Fitting an antibody to a Bilophila acetyltransferase

How does a binder grip a surface where acidic, basic and aromatic side chains lie close together? A charge that suits one patch may repel the next, and any polar group buried between them has to give up its water. This is the problem posed by the ribosomal protein S18-alanine N-acetyltransferase of Bilophila. All structures and binding effects here are computed, so they are plausible estimates rather than measurements.

The target sequence: MNHATPSGYGPCIRMTAGDASALAELESCCFALPWTQEAFAEALTGLTFSAFGIRDEAAGGLAAYIGVYHTPDEVEILNIAVRADRRRRGYGRLLMAAALRDAAETGILRAVLEVRTSNAPAIALYESFGFEKAGRRRGYYHDTGEDALIYVLDLTVPRLSFNPDSGRKPCEPSSPPTGK

The starting antibody Fv: VH: QVQLVQSGAEVKKPGASVKVSCKASGYSSTSNFYSWVRQAPGQGIEWMGWINRIKYRYNYAQKVQGRVTMTTDRSTSTAYMDLRSLRSDDTAVYYCAREYENYDRSSVDLYGMDVWGQGTTVTVSS VL: DVVMTQSPLSLPVTLGQPASISCRSSQSLLDDDGELYLNWFQQRPGQSPRRLIYKASNRLSGVPDRFSGSGSGTDFTLKISRVEAEDVGFYYCMQTFQSPYTFGGGTKVEIK

Folding the sequences together gives this model.
């Protein structure tokens, strides 16, 4: 079966407002300024935010998630979070593939994201999906004075990287902090 | 096209506060920044700061640090600049500006200085 | 802070003649990627600023080709090859290399 099953998205499931508590818990484990449960619930009932998650089959809750902001033409990757004890298992790659495939299938034309210049593992991941550097926001991360690189992907071009099997590389990059 | 409409002129006394609004209309995709600048009468342009309306990020010019708060309200597509403890040298036209929607490399590194509001005159006098 | 110094402060020009505006930064605006973080703005009388040039030398869409930008790490120039009546107003350079982002003091272009 290759419709609502993992065949198109691997182990990733689309989050709903009912998942807000699990998302907030994962965020609090990963970031200094996590979204609240109420913020996730509100965003997931709206029209511009979507999330995909991977459940932690051993511990329950979520092992990882990706959050995106979207309009008819663009999707912005807002955040990828992977529990510290679940990293290096390809979850970031699987989540990105799911989000990008979903965006392409719904007719979105391009994906965009911001990444710290120091986050080489994340940059390598994004480039492996075909993202290209489109610009730089100098001093964007106020806490460190670090620049952000802006990466863009044209979703109108078919790519093998959206296939879940493309995540067979030995290691995944760590999820970047977003400064949320 | 995105249009920015600012609130009307204000006359304030020293020590008061002013809150300037900047309402965006038109379609907008991933452009998330508002920048604020001001221009005193007969003077050049001074950058005050930017805010990202989706992410928890902002950057204020040191000269106004501690007196300014920039906020947004996504439900109304409105940005706000609140300047407190006003002095006579805060008399200026205040502009909001926003990045045009998309990843255009001409604007991605400017934090929203492509589309400008009409300006709001704030006069601080005793 | 990066200090931006413009000259001249006032530039009276005869219609149809060239105009040249200088902008100097207190430090290089060149980054590791070879990009120059220098912008030029025009502010016509009674109007909001309008961006003309990005990354030192690139015209925005809709900007007449009589406007050109050039420069190096600290020295930049805006040229108007033939000044027209609509070009009257103030011109500002602006750096986005480093926060706080700073403008030059402006150059008033007027028809003599």
């Amino acid at each position: 079966m290759n419709h609502a099953t993992p065949s198109g998205y691997g182990p990733c499931i689309r989050m709903t407002a009912g998942d807000a508590s699990a998302l907030a818990e994962l965020e609090s484990c990963c970031f200094a300024l996590p979204w609240t449960q109420e913020a996730f619930a509100e965003a997931l009932t709206g029209l511009t935010f979507s999330a995909f998650g991977i459940r932690d089959e051993a511990a329950g809750g979520l092992a990882a998630y990706i959050g995106v902001y979207h309009t008819p033409d663009e999707v912005e990757i807002l955040n990828i979070a992977v529990r510290a004890d679940r990293r290096r298992r390809g979850y970031g790659r699987l989540l990105m593939a799911a989000a990008l495939r979903d965006a392409a299938e719904t007719g979105i034309l391009r994906a965009v994201l911001e990444v710290r210049t120091s986050n080489a593992p994340a940059i390598a991941l994004y480039e492996s999906f075909g993202f290209e550097k489109a610009g730089r926001r100098r001093g964007y991360y106020h806490d460190t004075g670090e620049d952000a690189l802006i990466y863009v992907l044209d979703l109108t071009v078919p790519r093998l990287s959206f296939n879940p099997d493309s995540g067979r590389k030995p290691c995944e990059p760590s999820s970047p902090p977003t400064g949320k | 096209q995105v249009q920015l409409v600012q609130s009307g002129a204000e006359v304030k006394k020293p020590g008061a506060s002013v809150k300037v609004s900047c309402k965006a209309s038109g379609y907008s995709s991933t452009s998330n920044f508002y920048s604020w600048v001001r221009q005193a009468p007969g003077q050049g342009i001074e950058w005050m700061g930017w805010i990202n309306r989706i992410k928890y990020r902002y950057n204020y010019a040191q000269k106004v640090q501690g007196r300014v708060t920039m906020t947004t309200d996504r439900s109304t597509s409105t940005a706000y600049m609140d300047l407190r403890s006003l002095r006579s040298d805060d008399t200026a036209v205040y502009y909001c500006a926003r990045e045009y929607e998309n990843y255009d490399r001409s604007s991605v590194d400017l934090y929203g200085m492509d589309v400008w509001g009409q300006g709001t005159t704030v006069t601080v006098s005793s | 802070d990066v200090v931006m110094t413009q000259s001249p402060l006032s530039l009276p020009v005869t219609l149809g003649q060239p105009a040249s505006i200088s902008c100097r930064s207190s430090q290089s605006l060149l980054d590791d990627d070879g990009e120059l973080y220098l912008n030029w703005f025009q502010q016509r009388p009674g109007q909001s600023p309008r961006r003309l040039i990005y990354k030192a030398s690139n015209r925005l869409s809709g900007v007449p080709d009589r406007f050109s930008g050039s420069g190096s790490g600290t020295d930049f120039t805006l040229k108007i090859s033939r000044v027209e009546a609509e070009d009257v107003g103030f011109y500002y350079c602006m750096q986005t290399f480093q926060s706080p982002y700073t403008f030059g003091g402006g150059t008033k272009v007027e028809i003599k």

Residues are numbered sequentially along each chain, not by an antibody scheme. Each round mutates the parent sequence, meaning the best design so far, and is compared with it.

Do heavy-chain S29D/T30D/K55E leave the target bound more firmly in the model? No, less firmly. In CDR-H2, K55 forms salt bridges with target E76 and E114; glutamate instead faces them with like charge, though it hydrogen bonds to target Y140. In CDR-H1, D29 settles against target T71, but D30 loses threonine's hydrogen bond to target E74. Repulsion from this acidic patch is a likely cause, although no mutation is isolated. The parent sequence stays.

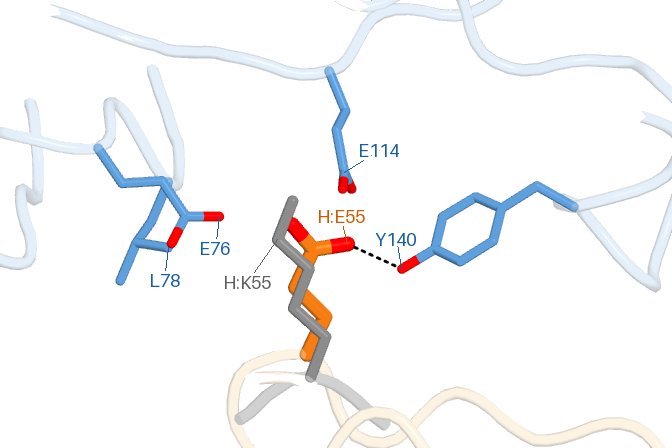
Heavy-chain K55E near target E76, L78, E114 and Y140, with the old side chain gray, the new one orange and target residues blue. Dashes in these pictures mark polar contacts in a single prediction; the discussion ignores those that don't recur across predictions.

Does heavy-chain W50F gain or lose predicted affinity? Neither; it is conserved. Both rings lie against target Y140, so the smaller one apparently suffices at this CDR-H2 position. Without a gain, the mutation is not kept.

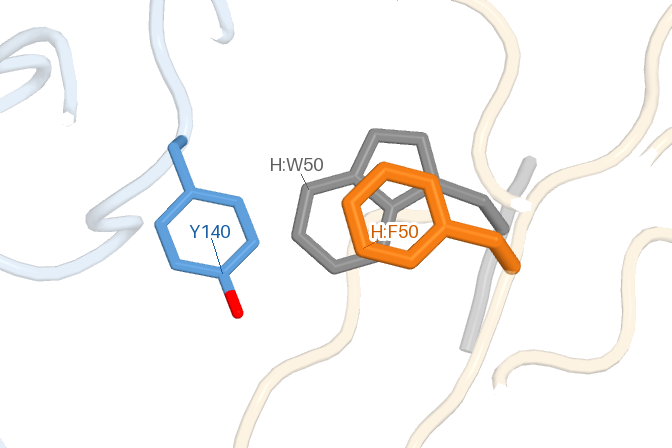
Heavy-chain W50F beside target Y140.

Would heavy-chain R53E make a stronger or weaker predicted binder? Stronger. This CDR-H2 arginine only grazes target Y69, and glutamate has no lasting contact, so the site itself does not explain the gain. Elsewhere, heavy-chain S28 gains hydrogen bonds to target T71 and D73 and heavy-chain T30 meets target H70, while heavy-chain Y111 leaves target Y140. The mutation may help CDR-H1 seat itself. R53E joins the parent sequence.

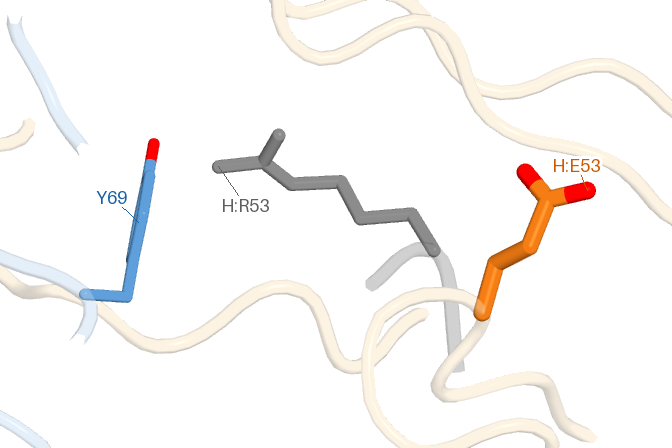
Heavy-chain R53E near target Y69.

If we introduce heavy-chain S28N/Y111F and light-chain Y101R, does predicted binding go down? Yes, it drops. N28 still hydrogen bonds to target T71 and D73, but the backbone bonds from heavy-chain positions 28 and 30 disappear. In CDR-H3, F111 rests on target G135, whereas tyrosine lay against R137 and R138. In CDR-L3, R101 trades a hydrogen bond to the target R138 backbone for a positive charge near target R137. That repulsion is one plausible contributor, and the set is discarded.

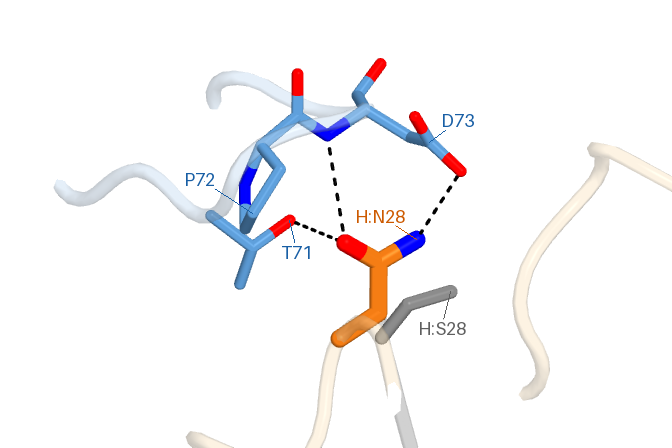
Heavy-chain S28N with target T71, P72 and D73.

Would heavy-chain S28P/N52G with light-chain D31Y be a gain or a loss for modelled binding? A loss. Proline has neither a hydroxyl nor a backbone NH, and the bonds to target T71 and D73 vanish. G52 gives up the hydrogen bond to target Y140. In CDR-L1, Y31 lies against target R136 and R138 and bonds to D147, but forfeits the salt bridge with R136. The new contacts seem not to repay these losses, so none of the mutations is kept.

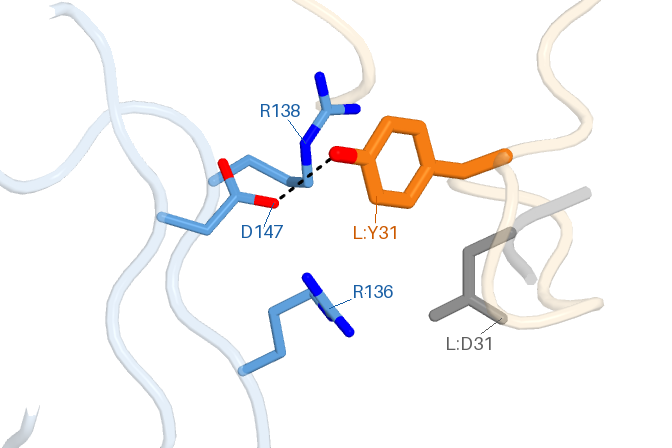
Light-chain D31Y among target R136, R138 and D147.

How does predicted binding shift, if at all, with heavy-chain F33N/N52D/R57Y? It shifts downward. F33 in CDR-H1 presses against target R137 and Y140, and the small, polar asparagine hardly reaches the target. D52 keeps the hydrogen bond to Y140 but sits near the like charge of target E114. Y57 preserves arginine's packing on target Y140 and Y141 and removes a positive charge near R116. Losing the phenylalanine ring is a reasonable suspect, though unproven. The parent sequence stands.

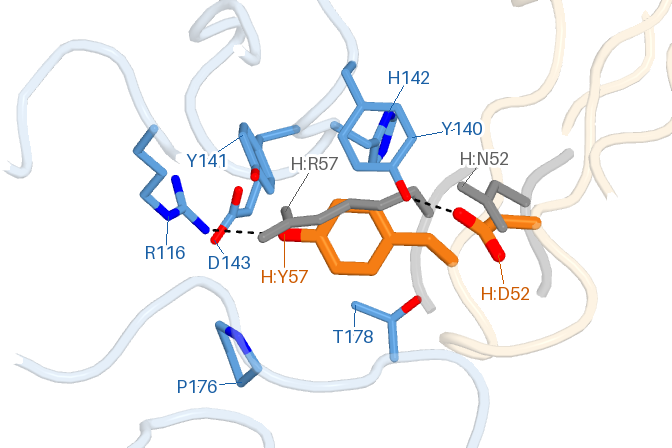
Heavy-chain R57Y and N52D near target R116, Y140, Y141 and H142.

Is heavy-chain N52D alone expected to hold the target more firmly? No, about as firmly. Aspartate retains the hydrogen bond to target Y140 and adds packing there, perhaps offsetting its closeness to target E114. This points to F33N, R57Y or the combination as the source of the previous round's loss. The mutation is set aside.

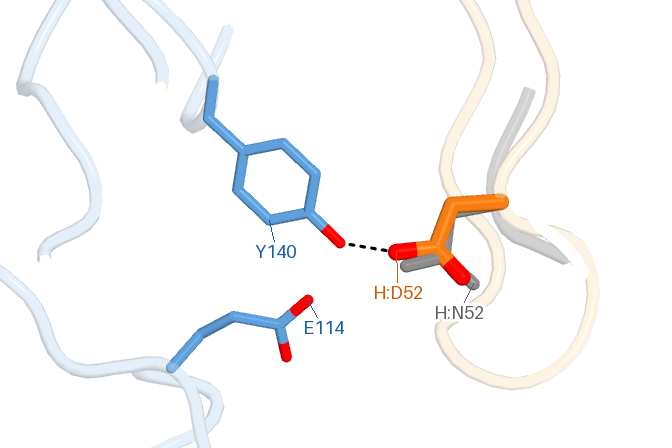
Heavy-chain N52D with target E114 and Y140.

Does light-chain Y37L gain or lose computed affinity? Neither. Leucine lies along target R138 as tyrosine does, suggesting that this CDR-L1 position needs nonpolar bulk more than a ring. Hydrogen bonds from heavy-chain N52 to target Y140 and from light-chain Y101 to the R138 backbone lapse without a net predicted cost. Y37 stays.

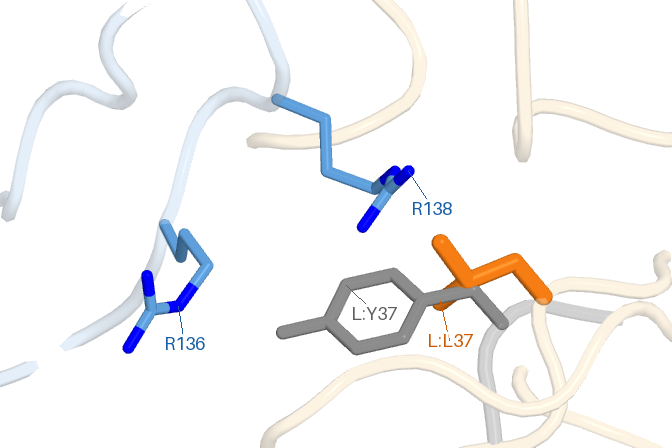
Light-chain Y37L beside target R136 and R138.

Would you call heavy-chain S28T a stronger or weaker binder in the model? Neither; it is comparable. Threonine keeps a hydroxyl, the hydrogen bond to target D73 and the backbone bond to T71, so its extra methyl group seems to matter little. Serine is retained.

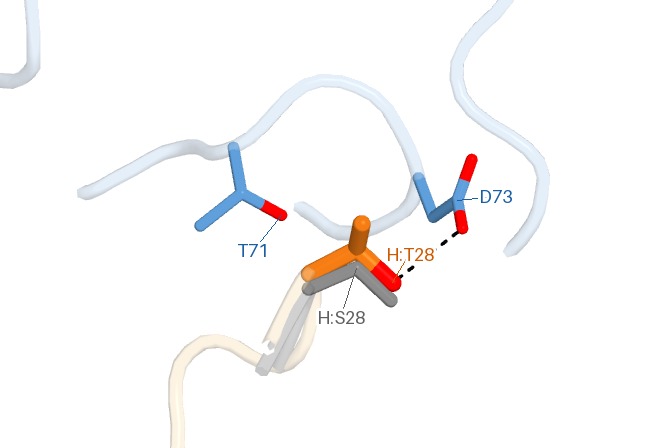
Heavy-chain S28T with target T71 and D73.

With heavy-chain T30W/Y111D and light-chain D33Y, does predicted binding fall? Yes, it does. T30 nestles among target Y69, H70, E74, V75 and E76, hydrogen bonding to E74. Tryptophan merely brushes E74, and heavy-chain S28 loses its backbone bond to target T71, as though the ring cannot fit. D111 loses touch with target R137 and R138 despite its opposite charge. Y33 exchanges salt bridges with target K133 and R136 for packing on R136. Any of these could contribute, and all are dropped.

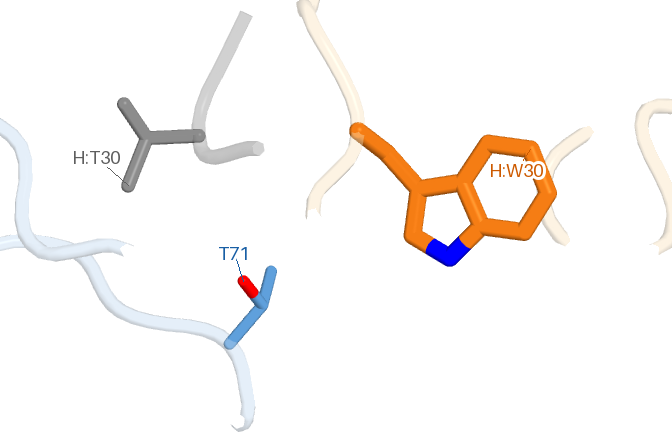
Heavy-chain T30W near target T71, with the old binder superimposed on the new pose.

Is light-chain F97Y a predicted gain or loss? Neither one. This CDR-L3 residue holds target R138 through its backbone and through packing, and an added hydroxyl changes neither. Phenylalanine remains.

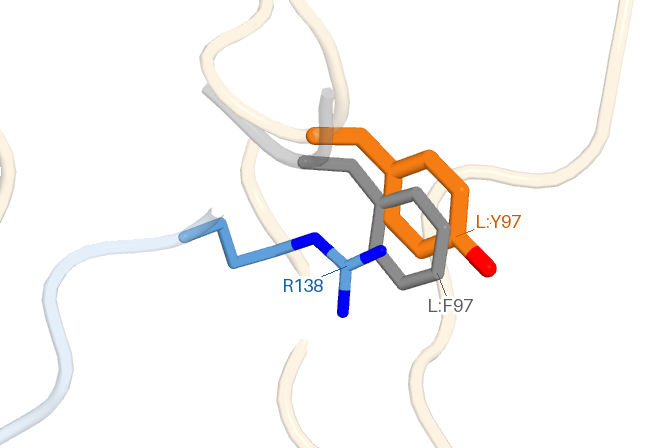
Light-chain F97Y against target R138.

Which way does modelled binding move with heavy-chain R105G/Y111L and light-chain Y37W? It hardly moves. In CDR-H3, G105 loses a salt bridge with target E132, and L111 no longer holds target R137 and R138. W37 spreads across target R136 and R138, and heavy-chain L110 gains a backbone bond with R136, while light-chain D33 loses its bridge to R136 and F97 its packing on R138. Gains may balance losses, but Y111 is evidently replaceable in this setting. The parent sequence is unchanged.

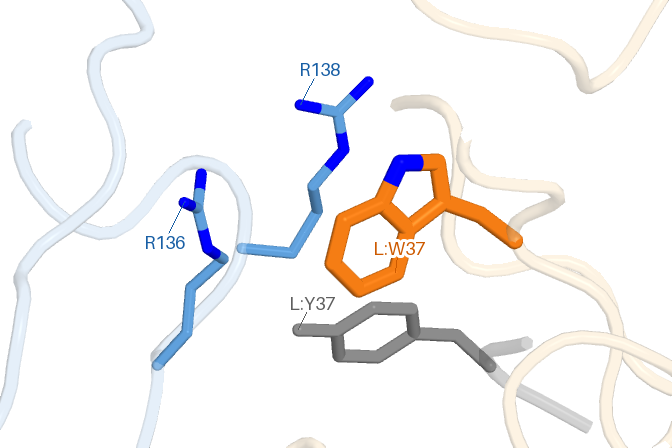
Light-chain Y37W with target R136 and R138.

Does light-chain D32Y tighten the predicted grip? No, it is about the same. This CDR-L1 aspartate has no stable contact, whereas tyrosine lies on target R136 and hydrogen bonds to it. Light-chain D31 gains a salt bridge with target R138 but also nears the like charge of target D147, which may cancel the benefit. The mutation is not adopted.

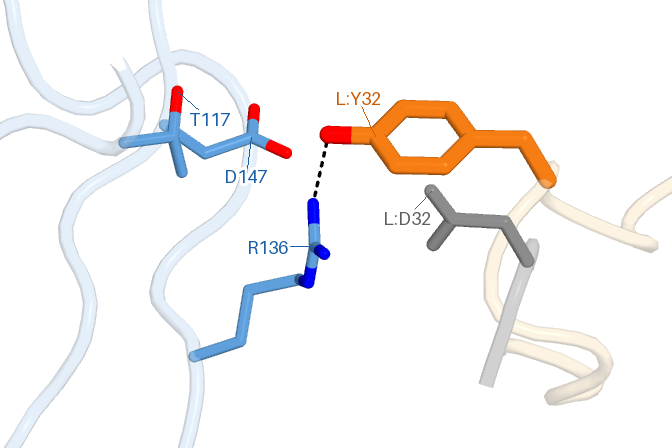
Light-chain D32Y near target T117, R136 and D147.

Do heavy-chain N52D/R57Q/Y103S gain or lose predicted affinity? They gain it. Q57 keeps the packing on target Y140 and Y141, removes the positive charge near R116 and hydrogen bonds to the H142 backbone. Neighboring heavy-chain Y58 also gains a bond to target H142. In CDR-H3, S103 gives up tyrosine's contacts with target E74, V112 and V152, and heavy-chain R105 moves onto V152. D52 behaves as it does alone, where it is neutral. Better contact with the target's Y140–H142 loop is an appealing explanation, but neither R57Q nor Y103S is isolated. All three enter the parent sequence.

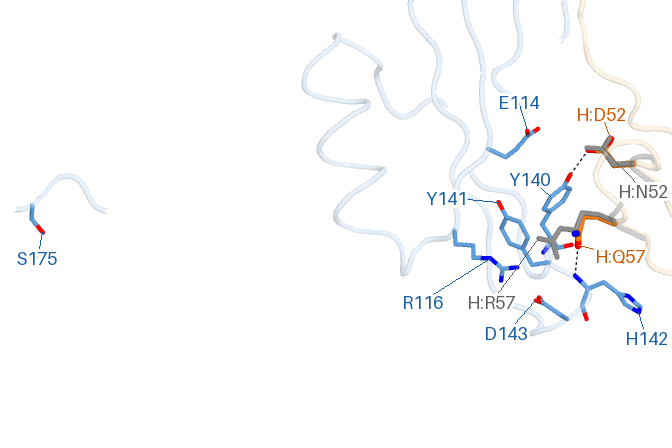
Heavy-chain R57Q and N52D near target E114, R116, Y140, Y141 and H142.

Is heavy-chain D109Y expected to bind more strongly or more weakly? Neither. This CDR-H3 aspartate touches target G135 and hydrogen bonds to the R136 backbone, while tyrosine rests on target I150 instead. Heavy-chain R105 also approaches the like charge of target R110. The exchange of polar contact for nonpolar packing appears even, and D109 stays.

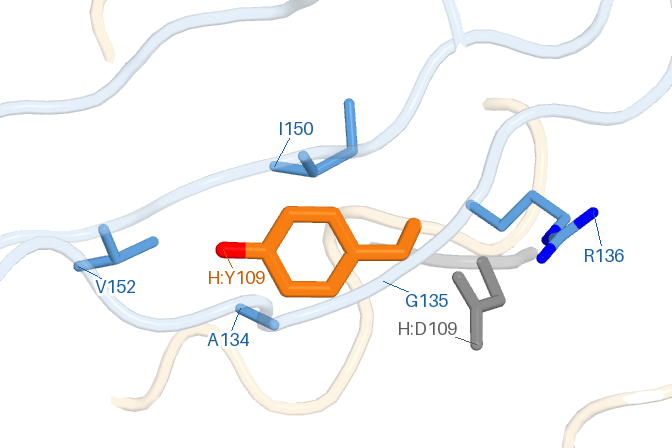
Heavy-chain D109Y near target G135, R136 and I150.

If we make heavy-chain S29I/Y58Q/S106R, does computed binding decline? Yes, it declines. Positions 29 and 106 only skim the target before and after, near its T71 and A134 respectively. Q58 keeps its backbone bond to target H142 but loses tyrosine's side-chain bond and packing. Heavy-chain S28 and T30 also lose their backbone bonds to target T71 and E74. A disturbed CDR-H1 or a looser hold on H142 could be responsible, and the set is rejected.

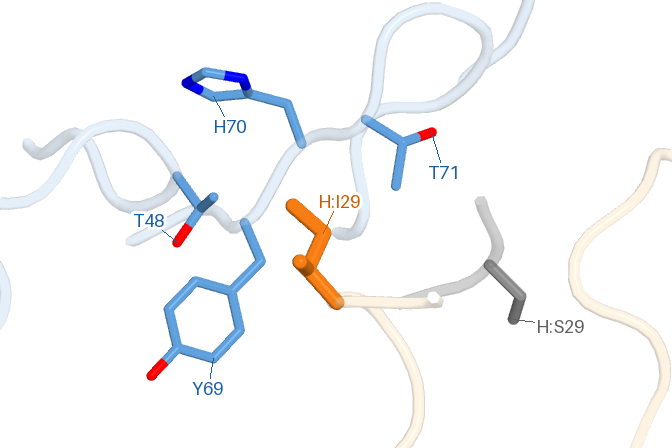
Heavy-chain S29I near target Y69, H70 and T71, with the old binder superimposed on the new pose.

The best design carries heavy-chain N52D/R53E/R57Q/Y103S. It is predicted to bind better than the start, with moderate confidence in the modelled interface.

Its sequence: VH: QVQLVQSGAEVKKPGASVKVSCKASGYSSTSNFYSWVRQAPGQGIEWMGWIDEIKYQYNYAQKVQGRVTMTTDRSTSTAYMDLRSLRSDDTAVYYCAREYENSDRSSVDLYGMDVWGQGTTVTVSS VL: DVVMTQSPLSLPVTLGQPASISCRSSQSLLDDDGELYLNWFQQRPGQSPRRLIYKASNRLSGVPDRFSGSGSGTDFTLKISRVEAEDVGFYYCMQTFQSPYTFGGGTKVEIK

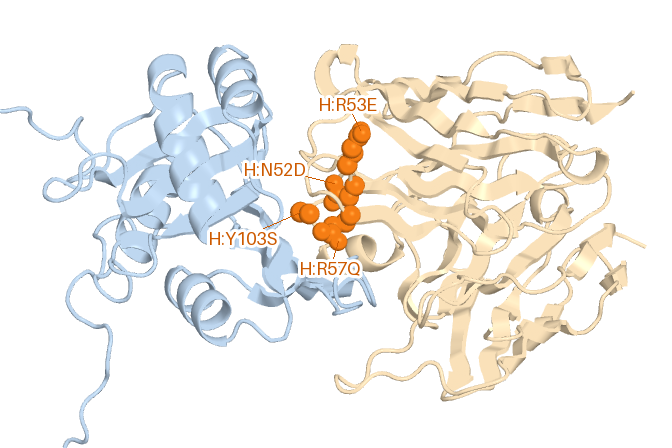
The whole final complex, with the target pale blue, the binder pale orange and side chains that differ from the start as orange spheres.

What does this target want? Along its acidic stretch, the predictions favor small hydroxyl side chains at heavy-chain 28 and 30, backbone bonds to target T71 and E74, and heavy-chain K55 paired with target E76 and E114. Glutamate is preferred to arginine at heavy-chain 53, apparently indirectly. Around target Y140 to H142, they favor aromatic rings at heavy-chain 33, 50 and 58, asparagine or aspartate at 52, and glutamine at 57, a choice tested only alongside D52 and S103.

At the target's basic stretch, the favored design pairs light-chain D31 and D33 with target R136, D33 also with K133, and heavy-chain E99 with R137. Light-chain 37 and 97 supply nonpolar bulk against target R138 and tolerate substitution, though added aromatic contact in this region brings no predicted gain.

The predictions disfavor sets that put acids at heavy-chain 30 and 55, arginine at light-chain 101, proline or a bulky ring at heavy-chain 28 or 30 respectively, or that strip the rings from heavy-chain 33 or 58 or the charges from light-chain 31 or 33. Each warning comes from combined mutations, so no single change is proven responsible.